Antibody substitutions at the surface of a Terriglobus ferredoxin

The starting design was an antibody Fv modelled against a (2Fe-2S) ferredoxin from Terriglobus, possibly one domain of the full protein.

Target sequence: MAVPERQILVCINERDPSASRPSCRNEGSKKLKDELKDLVKDAGLKGRVRVLETSCMDQCEHAAVCVVYPDNVWYSFVKAKDAEEIVQEHLLNNRPVEHLLHDNPANLAHAERRAEKRN

Starting design: VH: EVQLVESGGDLVKPGGSLKLSCAASGFTFSSFYMSWVRQTPDKRLEWVATIVRLGTRKYYPDTVKGRFTISRDNAKNTLYLQMSSLKSEDTAMYYCTREGDSRDENGEFIVYWGQGTSVTVSS VL: NIMMTQSPSSLAVSAGEKVTMNCKSSQSVFDSDYGKYSLAWYQQKPGQSPKLLIYWASTRESGVPDRFTGSGSGTDFTLTISSVQTEDLAVYYCHQALDEKRRTFGGGTKLEIK

The predicted pose of the binder on its target:
Amino acid sequence: MAVPERQILVCINERDPSASRPSCRNEGSKKLKDELKDLVKDAGLKGRVRVLETSCMDQCEHAAVCVVYPDNVWYSFVKAKDAEEIVQEHLLNNRPVEHLLHDNPANLAHAERRAEKRN
Amino acid sequence: EVQLVESGGDLVKPGGSLKLSCAASGFTFSSFYMSWVRQTPDKRLEWVATIVRLGTRKYYPDTVKGRFTISRDNAKNTLYLQMSSLKSEDTAMYYCTREGDSRDENGEFIVYWGQGTSVTVSS
Amino acid sequence: NIMMTQSPSSLAVSAGEKVTMNCKSSQSVFDSDYGKYSLAWYQQKPGQSPKLLIYWASTRESGVPDRFTGSGSGTDFTLTISSVQTEDLAVYYCHQALDEKRRTFGGGTKLEIK
Repeated sequence: MAVPERQILVCINERDPSASRPSCRNEGSKKLKDELKDLVKDAGLKGRVRVLETSCMDQCEHAAVCVVYPDNVWYSFVKAKDAEEIVQEHLLNNRPVEHLLHDNPANLAHAERRAEKRN
Repeated sequence: EVQLVESGGDLVKPGGSLKLSCAASGFTFSSFYMSWVRQTPDKRLEWVATIVRLGTRKYYPDTVKGRFTISRDNAKNTLYLQMSSLKSEDTAMYYCTREGDSRDENGEFIVYWGQGTSVTVSS
Repeated sequence: NIMMTQSPSSLAVSAGEKVTMNCKSSQSVFDSDYGKYSLAWYQQKPGQSPKLLIYWASTRESGVPDRFTGSGSGTDFTLTISSVQTEDLAVYYCHQALDEKRRTFGGGTKLEIK
């Protein structure tokens, strides 16, 4: 069995809903993972792209987080409704989804505000 | 400001067809799931169709599946509903709807409704 | 399908009175990812389109007065208006949006002001 050409890793770490720090599961990451799997299959990418679950990847203020390897492209504040764009733009056409990028200035600012509100 | 303006409602006979349009403005149309919701004469609300951002997925309840087709033209900022094999129970006000911004707390819920366009299916 | 049942179908009260209306779902609308109930309340005034009042069972939409309160859990939810105003004359709908393939509304509760 050949290894996949790409992997998208989706954090599904879950904290108690009352916890002060966000977690990806509580920001909808299980729905995101399920939608990505369905869309990868529908796009004919099964076997070439693998959708994987992970524990915490230490980016909690950016939850929900996923990353595409070998590209090393990190996405922040991802919801299930973003999955279509990730599959169509990035996984099929090699165009990272700019508004979801972890290092996008708007996302960095959002993560900063989230951290301040939680403290 | 977000605006949704429906058009194309009419009086049609049973078995007929009709295509509704919704002109969207005041937001990046291609960034949102869009839906149609109808309100029957007895004031009951019923979800009719949803289309994802790029149109690769469409969802319908069993009551309209196979008869209605939702579509979108992201270049024209327009949502469509093609209705066929119309029945008297399809008589309703049809609303174009948009969800909240996915980054906002209300992002999973319908926030914006147009004024509606009226469809009457009658002999 | 998740059926949504509202009660009462209508009621009439005087301005200033407290109103409570109920919504029951045929099964839980708990969203295990978000840890919240995927339950919303909509207000439709005469001649107008519906307007979002409450989402996630208890969170008020921006601009909604404090007199509107959503509560409940499991399958049983309530909308309470603590001191009804004449402008609150409307039909109120509950709505579940647990997944993209199934979305249902309750039958509505019509509120009249005496």

Binder residues are marked HC (heavy chain) or LC (light chain), and unmarked residues belong to the target. Numbering runs sequentially along each chain, without an antibody numbering scheme. All structures and binding outcomes here came from computation, not from experiment.

CDR-H2 lay along a target helix bearing Asp82, Glu84, Glu85 and Gln88, while HC Tyr33, HC Glu99 and LC Glu100 met Lys81 on the same helix. CDR-L1 covered a second, largely helical patch between Arg25 and Lys31. Each candidate was made from, and compared with, the best design so far, called the parent.

1. The first candidate combined HC Thr56→Arg and LC Ser32→Glu. In CDR-H2, the threonine had hydrogen-bonded to Glu84 through both backbone and side chain and rested against Gln88; the CDR-L1 serine only grazed Glu14 and Arg25. The pair was predicted to weaken binding. HC Arg56 gained a hydrogen bond to Gln88, but it, HC Arg53 and HC Gly55 lost theirs to Glu84. With LC Glu32 still peripheral, the disturbed CDR-H2 seemed the likelier cause.

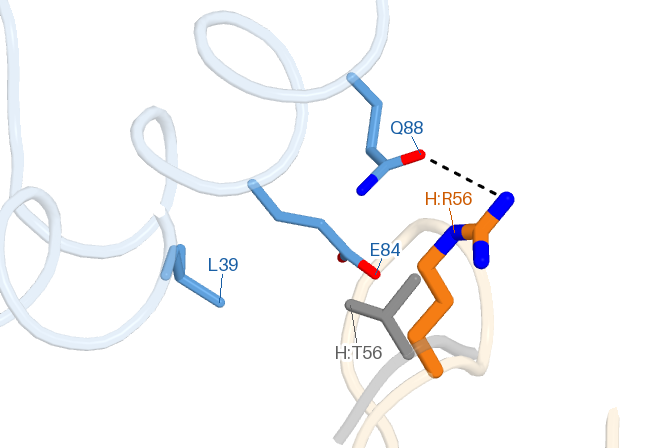
HC Thr56→Arg near Leu39, Glu84 and Gln88, with the old side chain gray, the new one orange and target residues blue. Each close-up shows one of several predicted models, with close polar atoms joined by dashes; the text follows the consensus of the predictions, so the two can differ.

2. LC Asp33→Tyr in CDR-L1 came with LC Glu100→Tyr in CDR-L3. The aspartate had formed a salt bridge with Arg25 and hydrogen bonds to the backbone of Lys30 and Lys31; the glutamate had paired with Lys81. This candidate was expected to be a stronger binder and became the parent. LC Tyr33 lay against Lys30, Lys31 and Asp34, hydrogen-bonding to the last, while LC Tyr100 only brushed Lys81. HC Gly107 and HC Glu108 picked up Lys81 and Lys31, respectively. A ring covering the lysines' hydrocarbon stems may have helped, though neither substitution was tested alone.

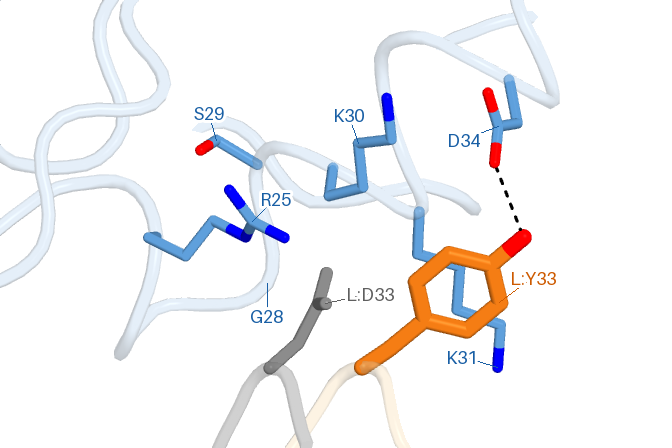
LC Asp33→Tyr near Arg25, Gly28, Lys30, Lys31 and Asp34.

3. HC Tyr33→Ser removed a CDR-H1 ring from Lys81, and LC Tyr34→Phe removed the hydroxyl from a CDR-L1 ring touching Gly28 and Lys31. Together they were predicted to weaken binding greatly. No reliable bound arrangement emerged, so contacts could not explain the result. Losing a whole ring was the larger chemical change, but the two effects were not separated.

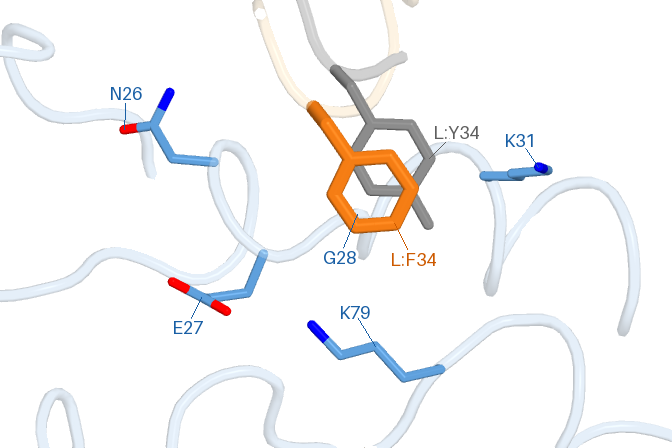
LC Tyr34→Phe near Glu27, Gly28 and Lys31.

4. HC Tyr33→Ile, on its own, put a branched aliphatic group where the ring had met Lys81. The candidate was expected to be a much weaker binder. Isoleucine still touched Lys81, although HC Arg57 lost a hydrogen bond to the Asp38 backbone. Hydrophobic contact was apparently not enough: an aromatic face can support a lysine's stem and also attract its charge.

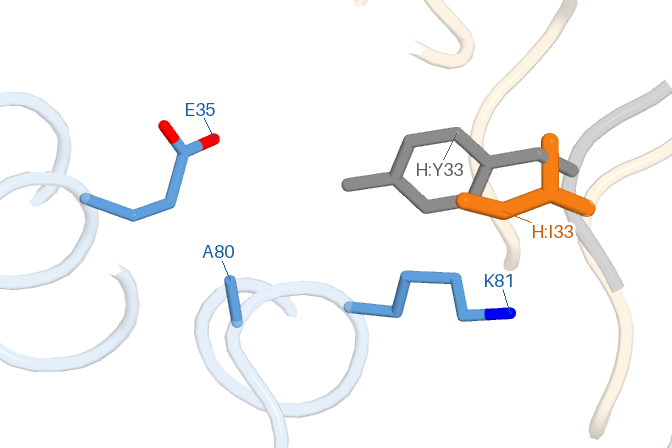
HC Tyr33→Ile near Glu35, Ala80 and Lys81.

5. HC Tyr33→Gln offered Lys81 a flexible polar side chain in place of that ring. Weaker binding was predicted. Glutamine kept the contact, but the HC Arg57 bond to Asp38 again disappeared, and LC Arg103 came near the like-charged Lys81. Two single substitutions now suggested that the ring itself mattered.

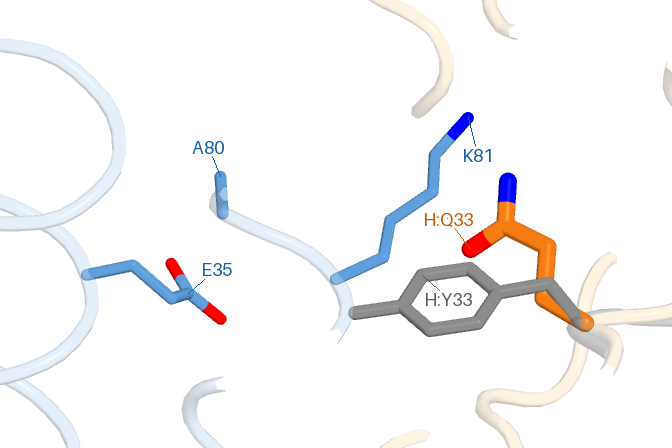
HC Tyr33→Gln near Glu35, Ala80 and Lys81.

6. LC Tyr33→His and LC Tyr34→Trp changed adjacent CDR-L1 rings. The first had covered Lys30 and Lys31 and bonded to Asp34; the second had touched Gly28 and Lys31. The result was expected to be a weaker binder. Histidine kept the Asp34 hydrogen bond and added a backbone bond to Arg25, but no longer packed against Asp34. Tryptophan traded Lys31 for Glu27. Poorer coverage of the patch was a possible reason.

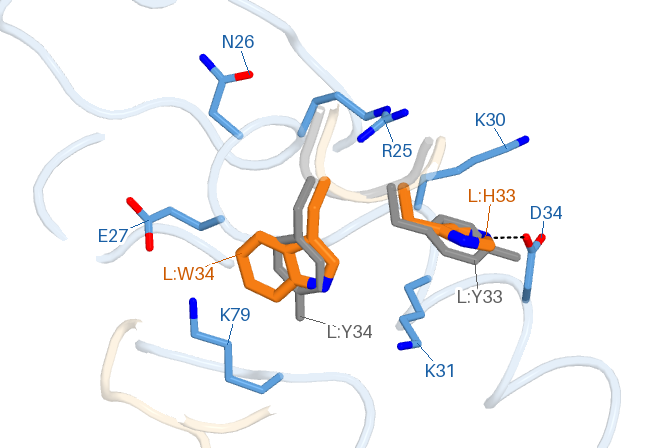
LC Tyr33→His and LC Tyr34→Trp near Arg25, Glu27, Lys30, Lys31 and Asp34.

7. LC Tyr33→His was then made alone, at the ring spanning Lys30, Lys31 and Asp34. It was predicted to weaken binding. Histidine touched both lysines but lost Asp34 altogether. Because candidate 6 had kept that hydrogen bond and also fallen behind, tyrosine's advantage probably included its larger packing surface.

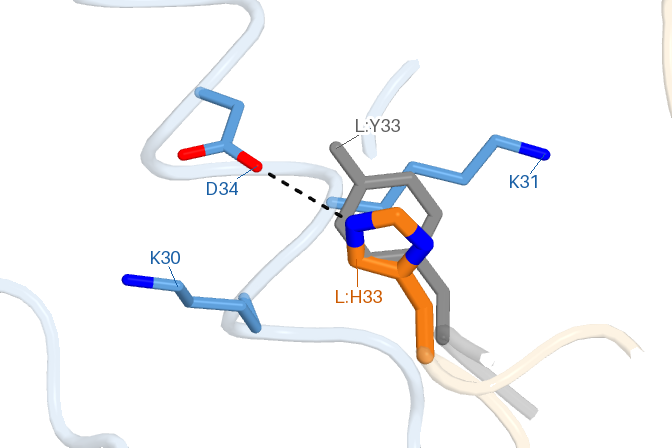
LC Tyr33→His near Lys30, Lys31 and Asp34.

8. HC Tyr33→Asp was paired with HC Gly55→Thr. The tyrosine had rested on Lys81, and the glycine's backbone had hydrogen-bonded to Glu84. A far weaker binder was expected, and the complex could not be modelled with confidence. An acid offered to Lys81 may not have made up for the ring, or threonine may have strained a turn suited to glycine.

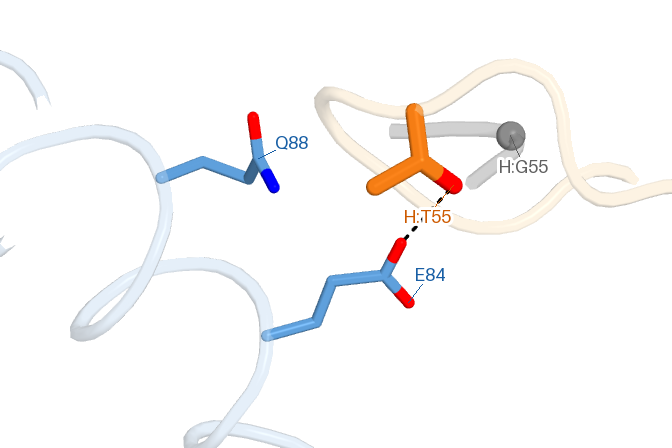
HC Gly55→Thr near Glu84 and Gln88.

9. HC Thr56→Val replaced a hydroxyl bonded to Glu84 with a methyl group, while HC Gly107→Arg enlarged a CDR-H3 residue whose backbone bonded to Lys81. These substitutions were predicted to weaken binding sharply. Valine kept the packing and backbone bond but could make no side-chain hydrogen bond. Arginine pressed against the like-charged Lys79, and HC Ser102 lost contact with that lysine. Either the missing bond or the repulsion could have contributed.

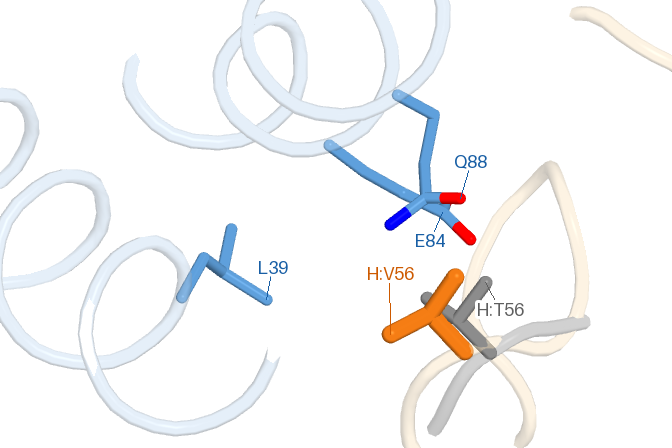
HC Thr56→Val near Leu39, Glu84 and Gln88.

10. HC Arg53→Phe altered a CDR-H2 residue that had formed salt bridges with Asp82 and Glu85 and also engaged Lys81 and Glu84. This candidate was expected to be a much weaker binder. Its placement on the target was too uncertain to read contacts from, but a neutral ring presumably could not replace a positive charge between two carboxylates.

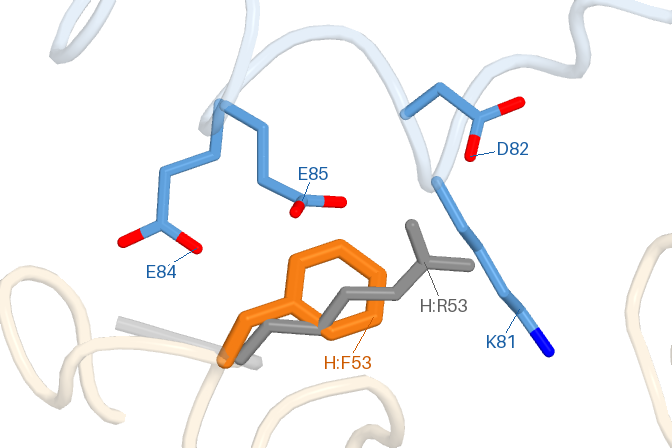
HC Arg53→Phe, laid onto the parent's pose, near Lys81, Asp82, Glu84 and Glu85.

11. HC Thr56→Gln lengthened the side chain that had bonded to Glu84 and touched Gln88. A marked weakening of binding was predicted. The backbone bond survived, but the side-chain bond and the Gln88 contact did not, and HC Leu54 lost Glu85. Being polar was seemingly insufficient; the position appeared to need a hydrogen-bond donor close to the backbone.

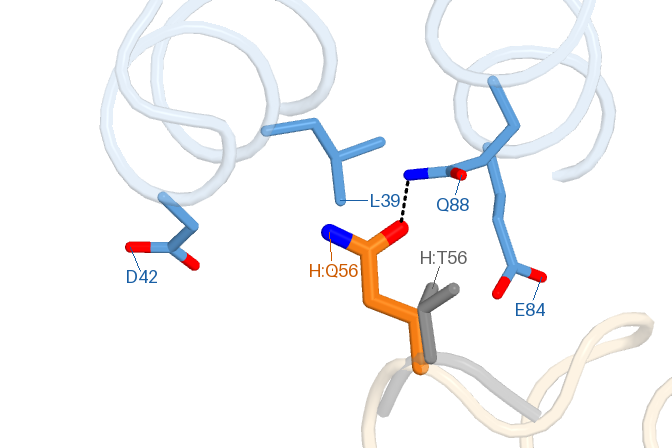
HC Thr56→Gln near Leu39, Asp42, Glu84 and Gln88.

12. HC Arg53→Tyr changed the partner of Asp82 and Glu85, and HC Ser102→Ile changed a CDR-H3 residue touching Lys79. The combination was predicted to weaken binding substantially. Tyrosine kept contact with Lys81 and the backbone bond to Glu84, but both salt bridges vanished. Isoleucine touched Lys79 and Lys81. Taken with candidate 10, this pointed to the lost charge as the likely cause.

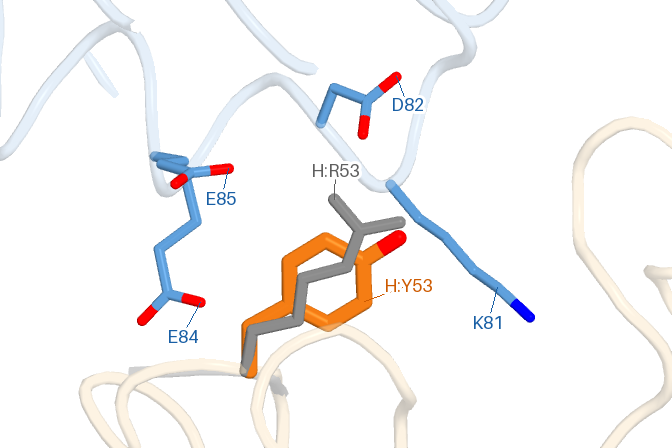
HC Arg53→Tyr near Lys81, Asp82, Glu84 and Glu85.

13. HC Val52→Ser changed a CDR-H2 side chain that had packed against Glu84. It was predicted to strengthen binding and was carried into the new parent. Serine hydrogen-bonded to Glu84, so the gain probably came from giving the carboxylate a small donor in place of a nonpolar neighbour.

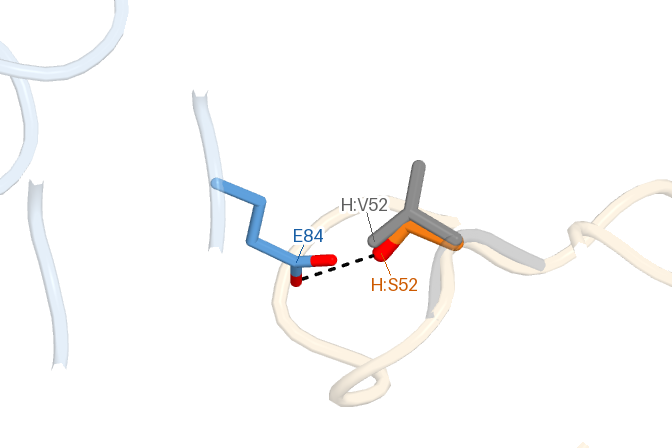
HC Val52→Ser beside Glu84.

14. HC Arg53→Lys, at the residue bridging Asp82 and Glu85, accompanied HC Ser102→Pro, beside Lys79. The candidate was expected to be a stronger binder, and both substitutions passed into the parent. Lysine kept both salt bridges and the backbone bond to Glu84, now packing against Glu85 instead of Lys81. Proline still touched Lys79, and HC Arg103 gained a hydrogen bond to the Phe77 backbone. Lysine may have fitted better, or proline may have steadied CDR-H3; the credit could not be divided.

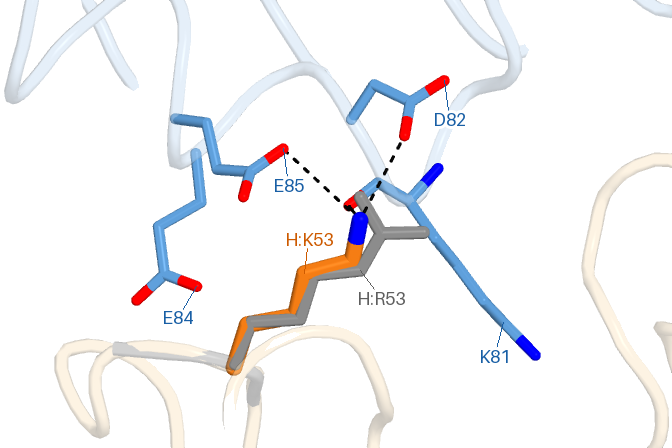
HC Arg53→Lys near Lys81, Asp82, Glu84 and Glu85.

15. HC Thr56→Ser trimmed a methyl group from the residue touching Glu84 and Gln88, and LC Tyr33→Asp restored the starting residue where the ring had met Lys30, Lys31 and Asp34. The pair was predicted to weaken binding. Serine kept both Glu84 bonds but lost Gln88. Aspartate regained Arg25 but gave up Asp34, and CDR-H3 lost contacts with Phe77, Lys79 and Asp82. Reduced packing at either substituted position could have been responsible.

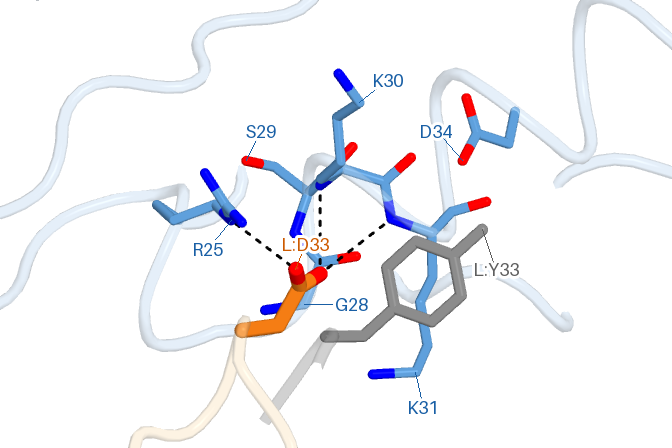
LC Tyr33→Asp near Arg25, Gly28, Lys30, Lys31 and Asp34.

16. HC Ser52→Asn and HC Thr56→Arg replaced two hydroxyl side chains that had hydrogen-bonded to Glu84. This candidate was expected to be a far weaker binder. Asparagine still bonded to Glu84 and arginine formed a salt bridge with it, yet HC positions 53 through 56 all lost their backbone bonds to that residue. As in candidate 1, added bulk seemed to displace the loop, at a cost the new contact did not repay.

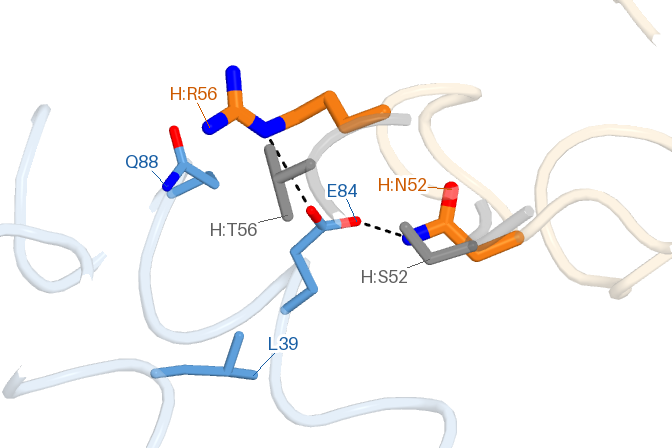
HC Ser52→Asn and HC Thr56→Arg near Leu39, Glu84 and Gln88.

The best design overall was candidate 14, carrying HC Val52→Ser, HC Arg53→Lys, HC Ser102→Pro, LC Asp33→Tyr and LC Glu100→Tyr. It was expected to be a much stronger binder than the starting design, and its interface was modelled with confidence.

Final design: VH: EVQLVESGGDLVKPGGSLKLSCAASGFTFSSFYMSWVRQTPDKRLEWVATISKLGTRKYYPDTVKGRFTISRDNAKNTLYLQMSSLKSEDTAMYYCTREGDPRDENGEFIVYWGQGTSVTVSS VL: NIMMTQSPSSLAVSAGEKVTMNCKSSQSVFDSYYGKYSLAWYQQKPGQSPKLLIYWASTRESGVPDRFTGSGSGTDFTLTISSVQTEDLAVYYCHQALDYKRRTFGGGTKLEIK

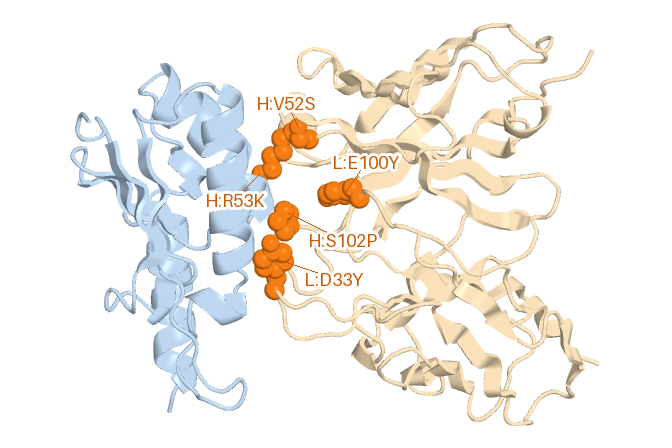
The final complex, with the target pale blue, the binder pale orange and side chains that differ from the start as orange spheres.

The predictions favored a close grip on Glu84, with backbone hydrogen bonds from HC positions 53 through 56 and small hydroxyl side chains, serine at HC 52 and threonine at HC 56. Asp82 and Glu85 called for a positive charge at HC 53, lysine in the best design. Lys81 was best served by tyrosine at HC 33, alongside a salt bridge from HC Glu99 and, in the final model, hydrogen bonds from HC Gly107 and LC Tyr100. At Lys30, Lys31 and Asp34, the predictions favored tyrosine at LC 33, with LC Tyr34 beside it.

They argued against long side chains at HC 56, neutral rings at HC 53 and loss of the ring at HC 33. Less certainly, since it was tried only in combination, they also argued against placing a positive charge beside Lys79.